# Mutating a nanobody against a Formosa ribosomal subunit interface protein

The target is the ribosomal subunit interface protein from Formosa: MELQFEYVNIPKNNYFEYLAEEHLNPLAKKFPIVIEAKVLFKVENTSVNIDNVCLINLKTKESSIVVEAHETSIEQAIHKTSKSLENELQNTYKNN

The starting nanobody, numbered sequentially along its chain, is: QGQLVESGGGLVQPGGSLRLSCADAGDNRYITALAWYRQAPGKERELVARIFSGGSTRYADFVKGRFTISRDNAKSTLYLQMNSLKPEDTAMYYCARLDWESLTGPDYVYWGQGTRVTVSA

Predicted starting complex, target first:
Amino acid sequence: MELQFEYVNIPKNNYFEYLAEEHLNPLAKKFPIVIEAKVLFKVENTSVNIDNVCLINLKTKESSIVVEAHETSIEQAIHKTSKSLENELQNTYKNN
Amino acid sequence: QGQLVESGGGLVQPGGSLRLSCADAGDNRYITALAWYRQAPGKERELVARIFSGGSTRYADFVKGRFTISRDNAKSTLYLQMNSLKPEDTAMYYCARLDWESLTGPDYVYWGQGTRVTVSA
Repeated sequence: MELQFEYVNIPKNNYFEYLAEEHLNPLAKKFPIVIEAKVLFKVENTSVNIDNVCLINLKTKESSIVVEAHETSIEQAIHKTSKSLENELQNTYKNN
Repeated sequence: QGQLVESGGGLVQPGGSLRLSCADAGDNRYITALAWYRQAPGKERELVARIFSGGSTRYADFVKGRFTISRDNAKSTLYLQMNSLKPEDTAMYYCARLDWESLTGPDYVYWGQGTRVTVSA
């Protein structure tokens, strides 16, 4: 599956891209309707904490499924968005 | 063609409720998000709430749990349920269609004409 990565307020990180591929490529294999994904990593600095954001636009033959997560790390945001996508794909298309 | 049409605005007392609707006749299969914005007199337009096509929502801090954004995909209609309204919520409310590029900047936002909400005693 082809993945495109974008970064806002955080430098490019090959480990984040690898981790996203490890979560998303299995979804493309399980759900053949999946064509490609755009992934955005964003960091917001607050007065209290760093807000780590992952957004994923998963394009299928029928639609786009866009999810967002805010977590204490980019790794956790990748995991949560990937899980949300899996749940949405299962609810819409089942595991066939 | 993809014109957004808001309705449901009006005059309401403080503490009251309104439900805004946005009819979107366009094809929304490949959109990134739908949103509500507002603009009070003399102020800049600001985000109130948005809902991504995968169901994730985000609210402005001033909402503080008083508003709920939702979408009926079968009717192609976006809603904003507004409860516990305050005078500072007085504004023109706009429905918006957001593409992916709008997440990194304000470009390519498609606006409706707006519906007016007035909260006063």

All structures and effects on binding described here are computed predictions, not measurements.

## Candidate 1

Tyr30→Phe + Thr32→Ala scores above the starting design and becomes the running best. Both sites lie in the binder's CDR1. Phe30 still rests against target Glu62 and Ser63, but loses tyrosine's hydrogen bond to the Lys61 backbone and its contact with Lys59. Ala32 stays against target Val66, which binder Trp100 now also reaches. The hydrogen bond appears dispensable, though neither mutation can be credited alone.

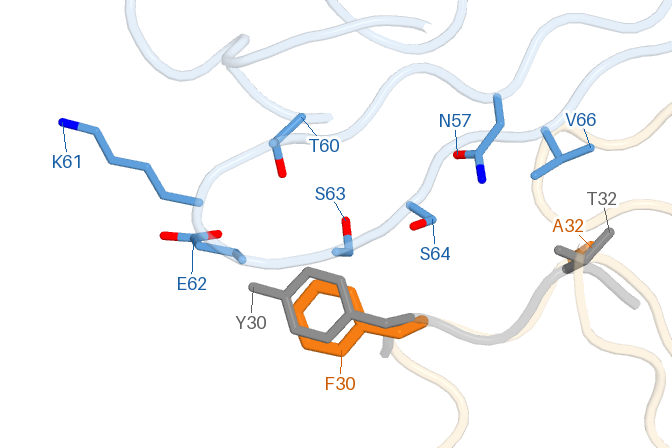
Tyr30→Phe + Thr32→Ala near target Lys61, Glu62, Ser63 and Val66, with old side chains gray, new ones orange and target residues blue. Each close-up shows one of several predicted models, with close polar atoms joined by dashes; the text goes by what most predictions agree on, which may be fewer bonds.

## Candidate 2

With Ser53→His + Thr104→Ala, predicted binding is greatly reduced. In the running best, CDR2's Ser53 hydrogen-bonds to the backbone of target Ser64 and Val66, and CDR3's Thr104 lies against target Leu40. The variant cannot be placed reliably. A histidine ring probably does not fit where a small hydroxyl meets the strand, although shortening residue 104 may contribute.

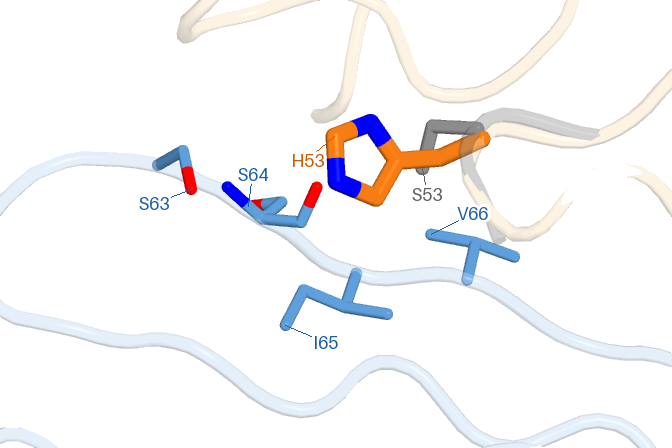
Ser53→His laid onto the earlier design's pose, beside target Ser64, Ile65 and Val66.

## Candidate 3

Phe30→Tyr + Thr104→Phe scores below the running best. Binder residue 30 still meets target Glu62 and Ser63, and residue 104 still meets Leu40, so the contacts do not explain the drop. An aromatic ring may be too bulky at 104, but the restored tyrosine could also matter.

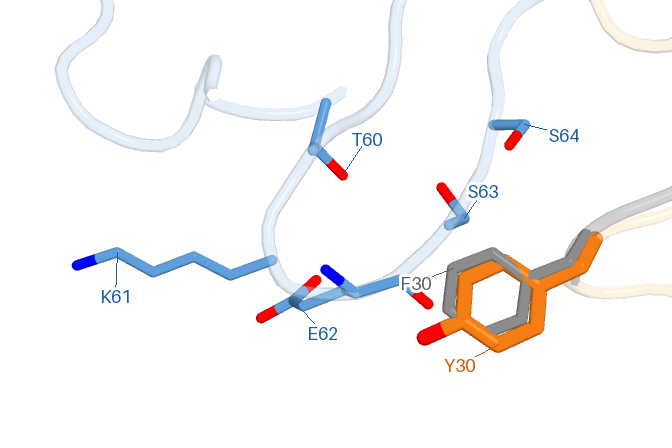
Phe30→Tyr beside target Lys61, Glu62 and Ser63.

## Candidate 4

Ser56→Asn + Thr104→Ile leaves predicted binding essentially unchanged, and neither mutation is kept. In CDR2, Asn56 hydrogen-bonds to the backbone of target Glu68 just as serine does, while Ile104 takes over threonine's contact with target Leu40.

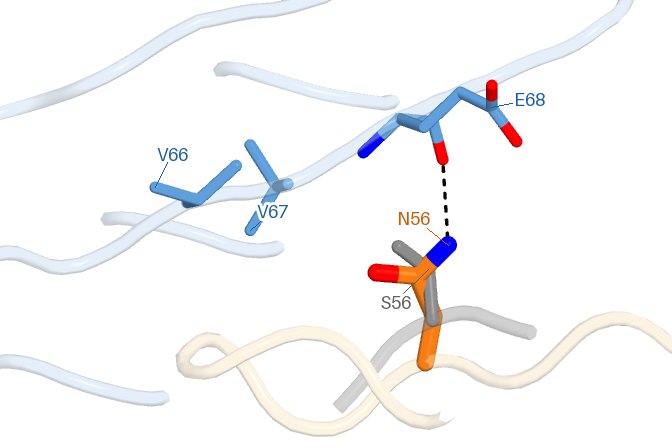
Ser56→Asn next to target Val66, Val67 and Glu68.

## Candidate 5

Phe52→Leu + Thr104→Val improves predicted binding, and both mutations carry forward. Leu52 in CDR2 keeps target Val66 and Glu68 and trades Leu55 for Val67. Binder Arg58 gains contact with target Glu68 and loses a salt bridge to target Asp51. Val104 remains on target Leu40, with a methyl in place of threonine's hydroxyl. Leucine may follow the strand better, or valine may better suit its nonpolar partner; the pair does not separate these effects.

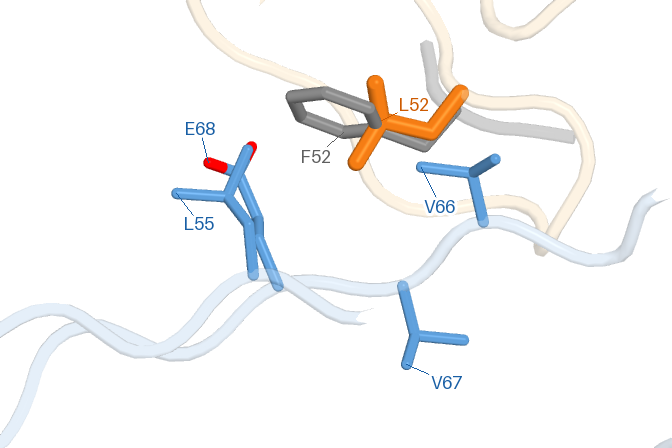
Phe52→Leu among target Leu55, Val66, Val67 and Glu68.

## Candidate 6

Phe30→Arg + Ser102→Glu scores far below the running best. There, Phe30 lies against target Lys59, Glu62 and Ser63. Arginine replaces that packing with a positive charge near Lys59, a likely repulsion, and binder Arg29 loses contact with target Ser63. Residue 102 in CDR3 has no consistent target partner before or after.

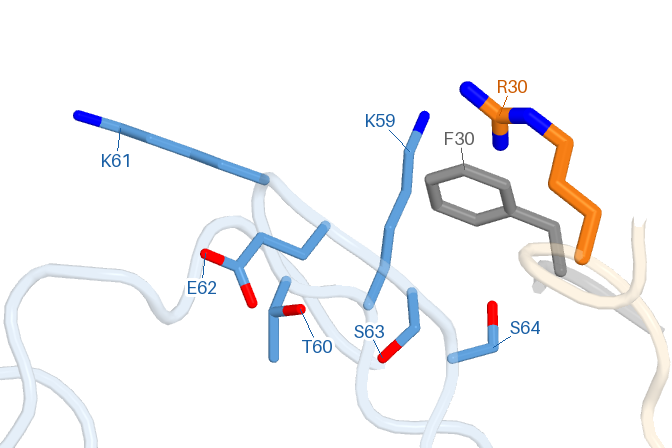
Phe30→Arg near target Lys59, Glu62 and Ser63.

## Candidate 7

For Leu52→Lys + Ser53→His, predicted binding is sharply reduced, and no dependable complex emerges. Lysine brings a charge to a position that leans on target Val66 and Val67 as well as Glu68. Histidine again removes the hydroxyl that bonds to the target backbone. Both candidates with His53 fare badly, which casts suspicion on it without isolating it.

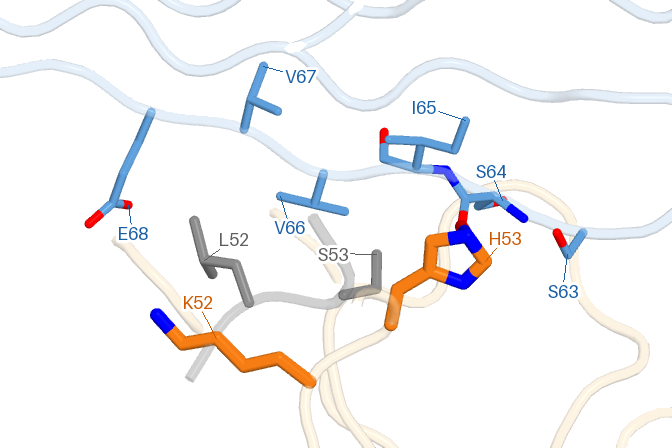
Leu52→Lys + Ser53→His along target Ser63 through Glu68.

## Candidate 8

Phe30→Gly + Ser56→Glu scores far below the running best. Gly30 merely grazes target Ser64, giving up the packing on Lys59, Glu62 and Ser63, and binder Arg29 again loses Ser63. Glu56 hydrogen-bonds to the backbone of target Glu68, a residue Ser56 only brushes in the running best. The missing ring is a plausible cause, though an acid beside Glu68 may also be unwelcome.

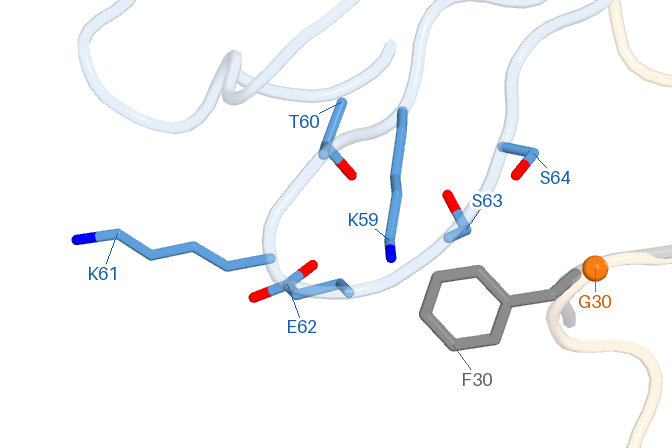
Phe30→Gly with target Lys59, Glu62, Ser63 and Ser64.

## Candidate 9

With Ser56→Asn + Ser102→Gln, predicted binding is improved, giving a new running best. Where Ser56 only skims target Val67 and Glu68, Asn56 settles against Glu68 and hydrogen-bonds to its backbone. Gln102 makes no lasting target contact, though its contribution cannot be excluded. Asparagine may help here because it restores a bond, whereas in candidate 4 it replaces one that serine already makes.

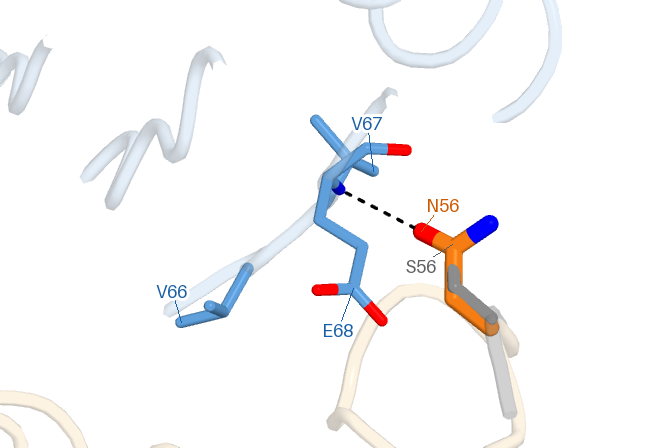
Ser56→Asn alongside target Val66, Val67 and Glu68.

## Candidate 10

Asn28→Thr + Val109→Pro scores about level with the running best and is not kept. These positions, in CDR1 and CDR3 respectively, have no steady hold on the target in either form, which probably explains the tolerance.

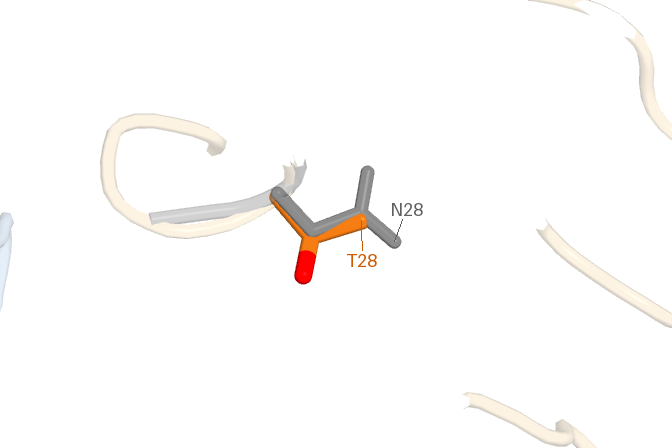
Asn28→Thr, with no target residue close enough to draw.

## Candidate 11

Arg50→Leu + Ser53→Arg greatly reduces predicted binding, leaving the nanobody's placement uncertain. Leucine cannot form Arg50's salt bridge with target Glu68, and a long arginine seems a poor substitute for Ser53 against the backbone of target Ser64 and Val66. Either CDR2 change could account for the loss.

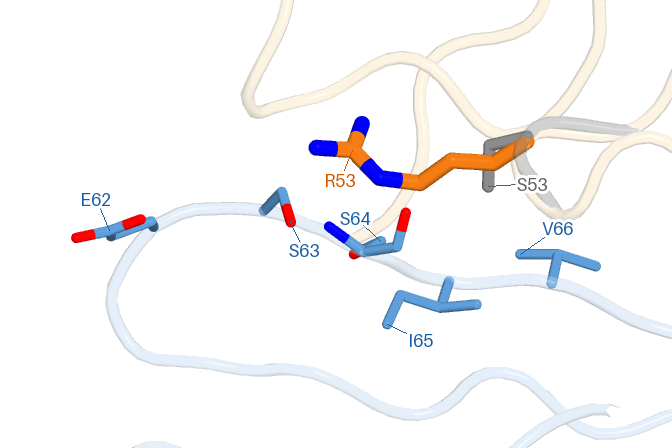
Ser53→Arg laid onto the earlier design's pose, near target Glu62 through Val66.

## Candidate 12

Arg29→Leu + Val104→Met scores far below the running best. Yet Leu29 keeps the contact with target Ser63 and the main-chain hydrogen bond to Ser64, and Met104 still touches target Leu40. The losses lie elsewhere, as binder Ala32 and Trp100 both come off target Val66. This suggests a shift in how the loops sit, which cannot be assigned to either mutation.

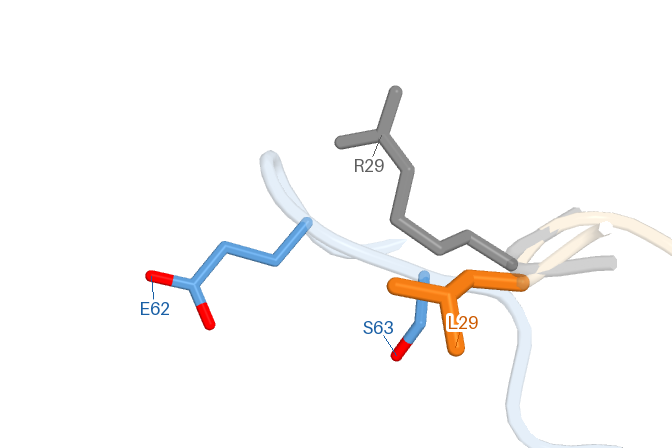
Arg29→Leu beside target Glu62 and Ser63.

## Candidate 13

Val104→Ile + Tyr108→Glu scores above the running best and replaces it. Ile104 stays on target Leu40, residue 108 in CDR3 has no regular target contact before or after, and binder Ala32 slips off target Val66. The contacts offer no clear explanation. Isoleucine's extra carbon might fill the space better, but it brings no net gain in candidate 4, and Glu108 could act indirectly.

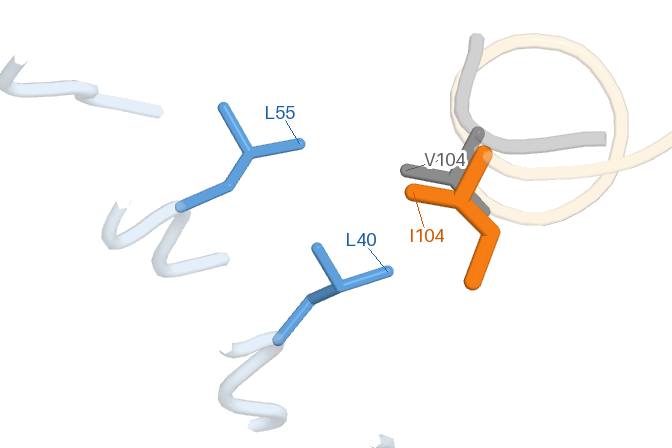
Val104→Ile with target Leu40 and Leu55.

## Candidate 14

With Phe30→Arg + Asn56→Gln, predicted binding is reduced. Arg30 finds no stable partner in place of target Lys59, Glu62 and Ser63. Binder Arg29 picks up Glu62 and exchanges its main-chain pairing with target Ser64 for a different hydrogen bond to that residue. Gln56 keeps the bond to the target Glu68 backbone but leans on Val67 instead. As in candidates 6 and 8, losing the ring at 30 is a likely cost.

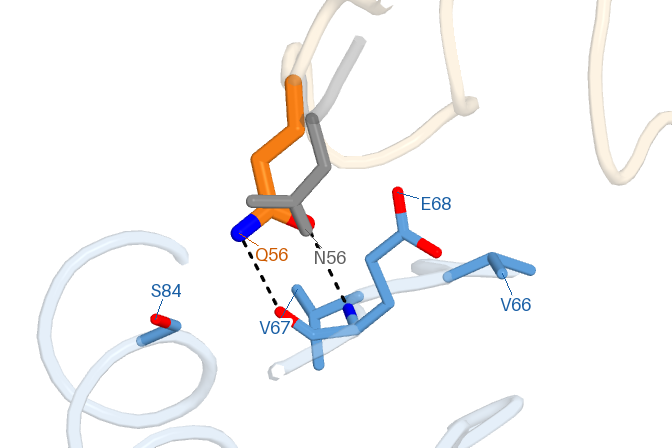
Asn56→Gln near target Val66, Val67, Glu68 and Ser84.

## Candidate 15

Ser53→Trp + Trp100→Gln scores far below the running best, with no trustworthy binding geometry. Trp100 in CDR3 normally spreads across target Lys38, Leu40, Leu55, Ile56, Asn57 and Val66, a surface glutamine is unlikely to cover. Trp53 meanwhile puts a large ring where serine meets the target backbone, so both mutations are plausible causes.

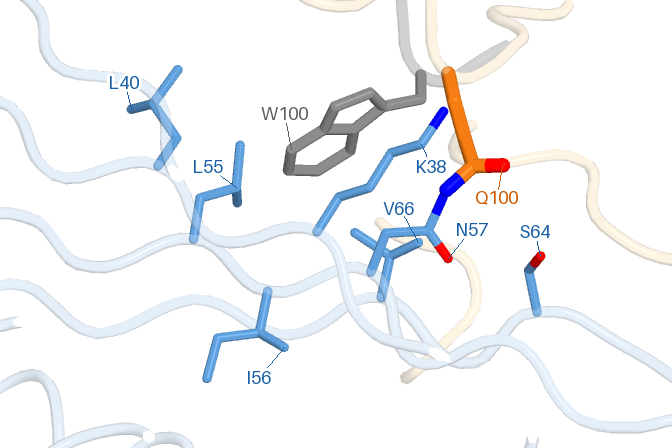
Trp100→Gln laid onto the earlier design's pose, among target Lys38, Leu40, Leu55, Asn57 and Val66.

## Candidate 16

After Phe30→Tyr + Ile31→Tyr, predicted binding is about the same, and the running best stands. Tyr30 keeps phenylalanine's contacts, adds target Ser64 and hydrogen-bonds to the backbone of Thr60 and Lys61. Binder residue 31 stays peripheral, now brushing target Val66 as well as Ser64. The added bonds bring no net gain, suggesting that the ring matters more than its hydroxyl.

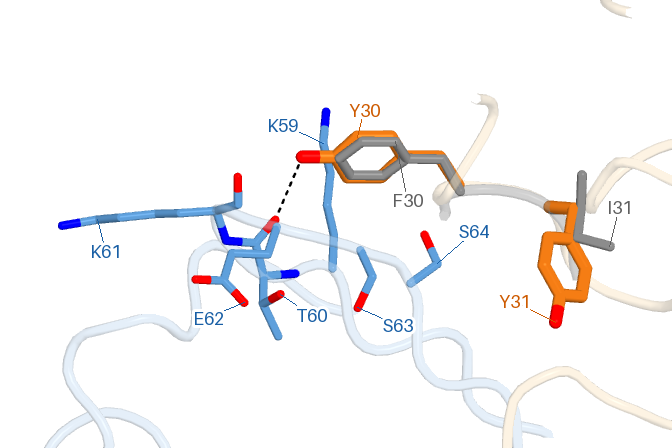
Phe30→Tyr + Ile31→Tyr beside target Lys59 through Ser64.

## What the target wants from a binder

Candidate 13 is the overall best and scores far above the start. It carries Tyr30→Phe + Thr32→Ala + Phe52→Leu + Ser56→Asn + Ser102→Gln + Thr104→Ile + Tyr108→Glu.

Its sequence is: QGQLVESGGGLVQPGGSLRLSCADAGDNRFIAALAWYRQAPGKERELVARILSGGNTRYADFVKGRFTISRDNAKSTLYLQMNSLKPEDTAMYYCARLDWEQLIGPDEVYWGQGTRVTVSA

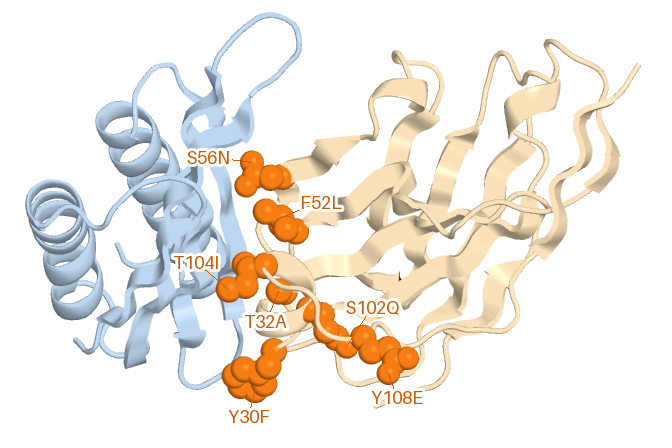
The final complex, with the target pale blue, the binder pale orange and side chains that differ from the start as orange spheres.

The predictions favor a CDR2 that fits closely along the target strand from Ser64 to Glu68. Binder Ser53, Gly54 and Asn56 hydrogen-bond to its backbone, Leu52 lies along it, Arg50 pairs with Glu68, and Arg58 rests on Glu68 and His70. Every candidate that enlarges Ser53 scores far lower, although each also carries another mutation.

In CDR1, they favor an aromatic ring at 30 against target Lys59, Glu62 and Ser63, with Arg29 retained beside it. In CDR3, they favor Trp100 across the sheet, Leu103 on target Leu55, and a branched aliphatic residue, valine or isoleucine, at 104 on target Leu40.

The predictions argue against bulk at binder position 53, arginine or glycine at 30 and, less certainly, lysine at 52, phenylalanine or methionine at 104, or replacing Arg29, Arg50 or Trp100. Because all mutations come in pairs, these preferences remain inferences, but preserving a close fit appears more useful than simply adding hydrogen bonds.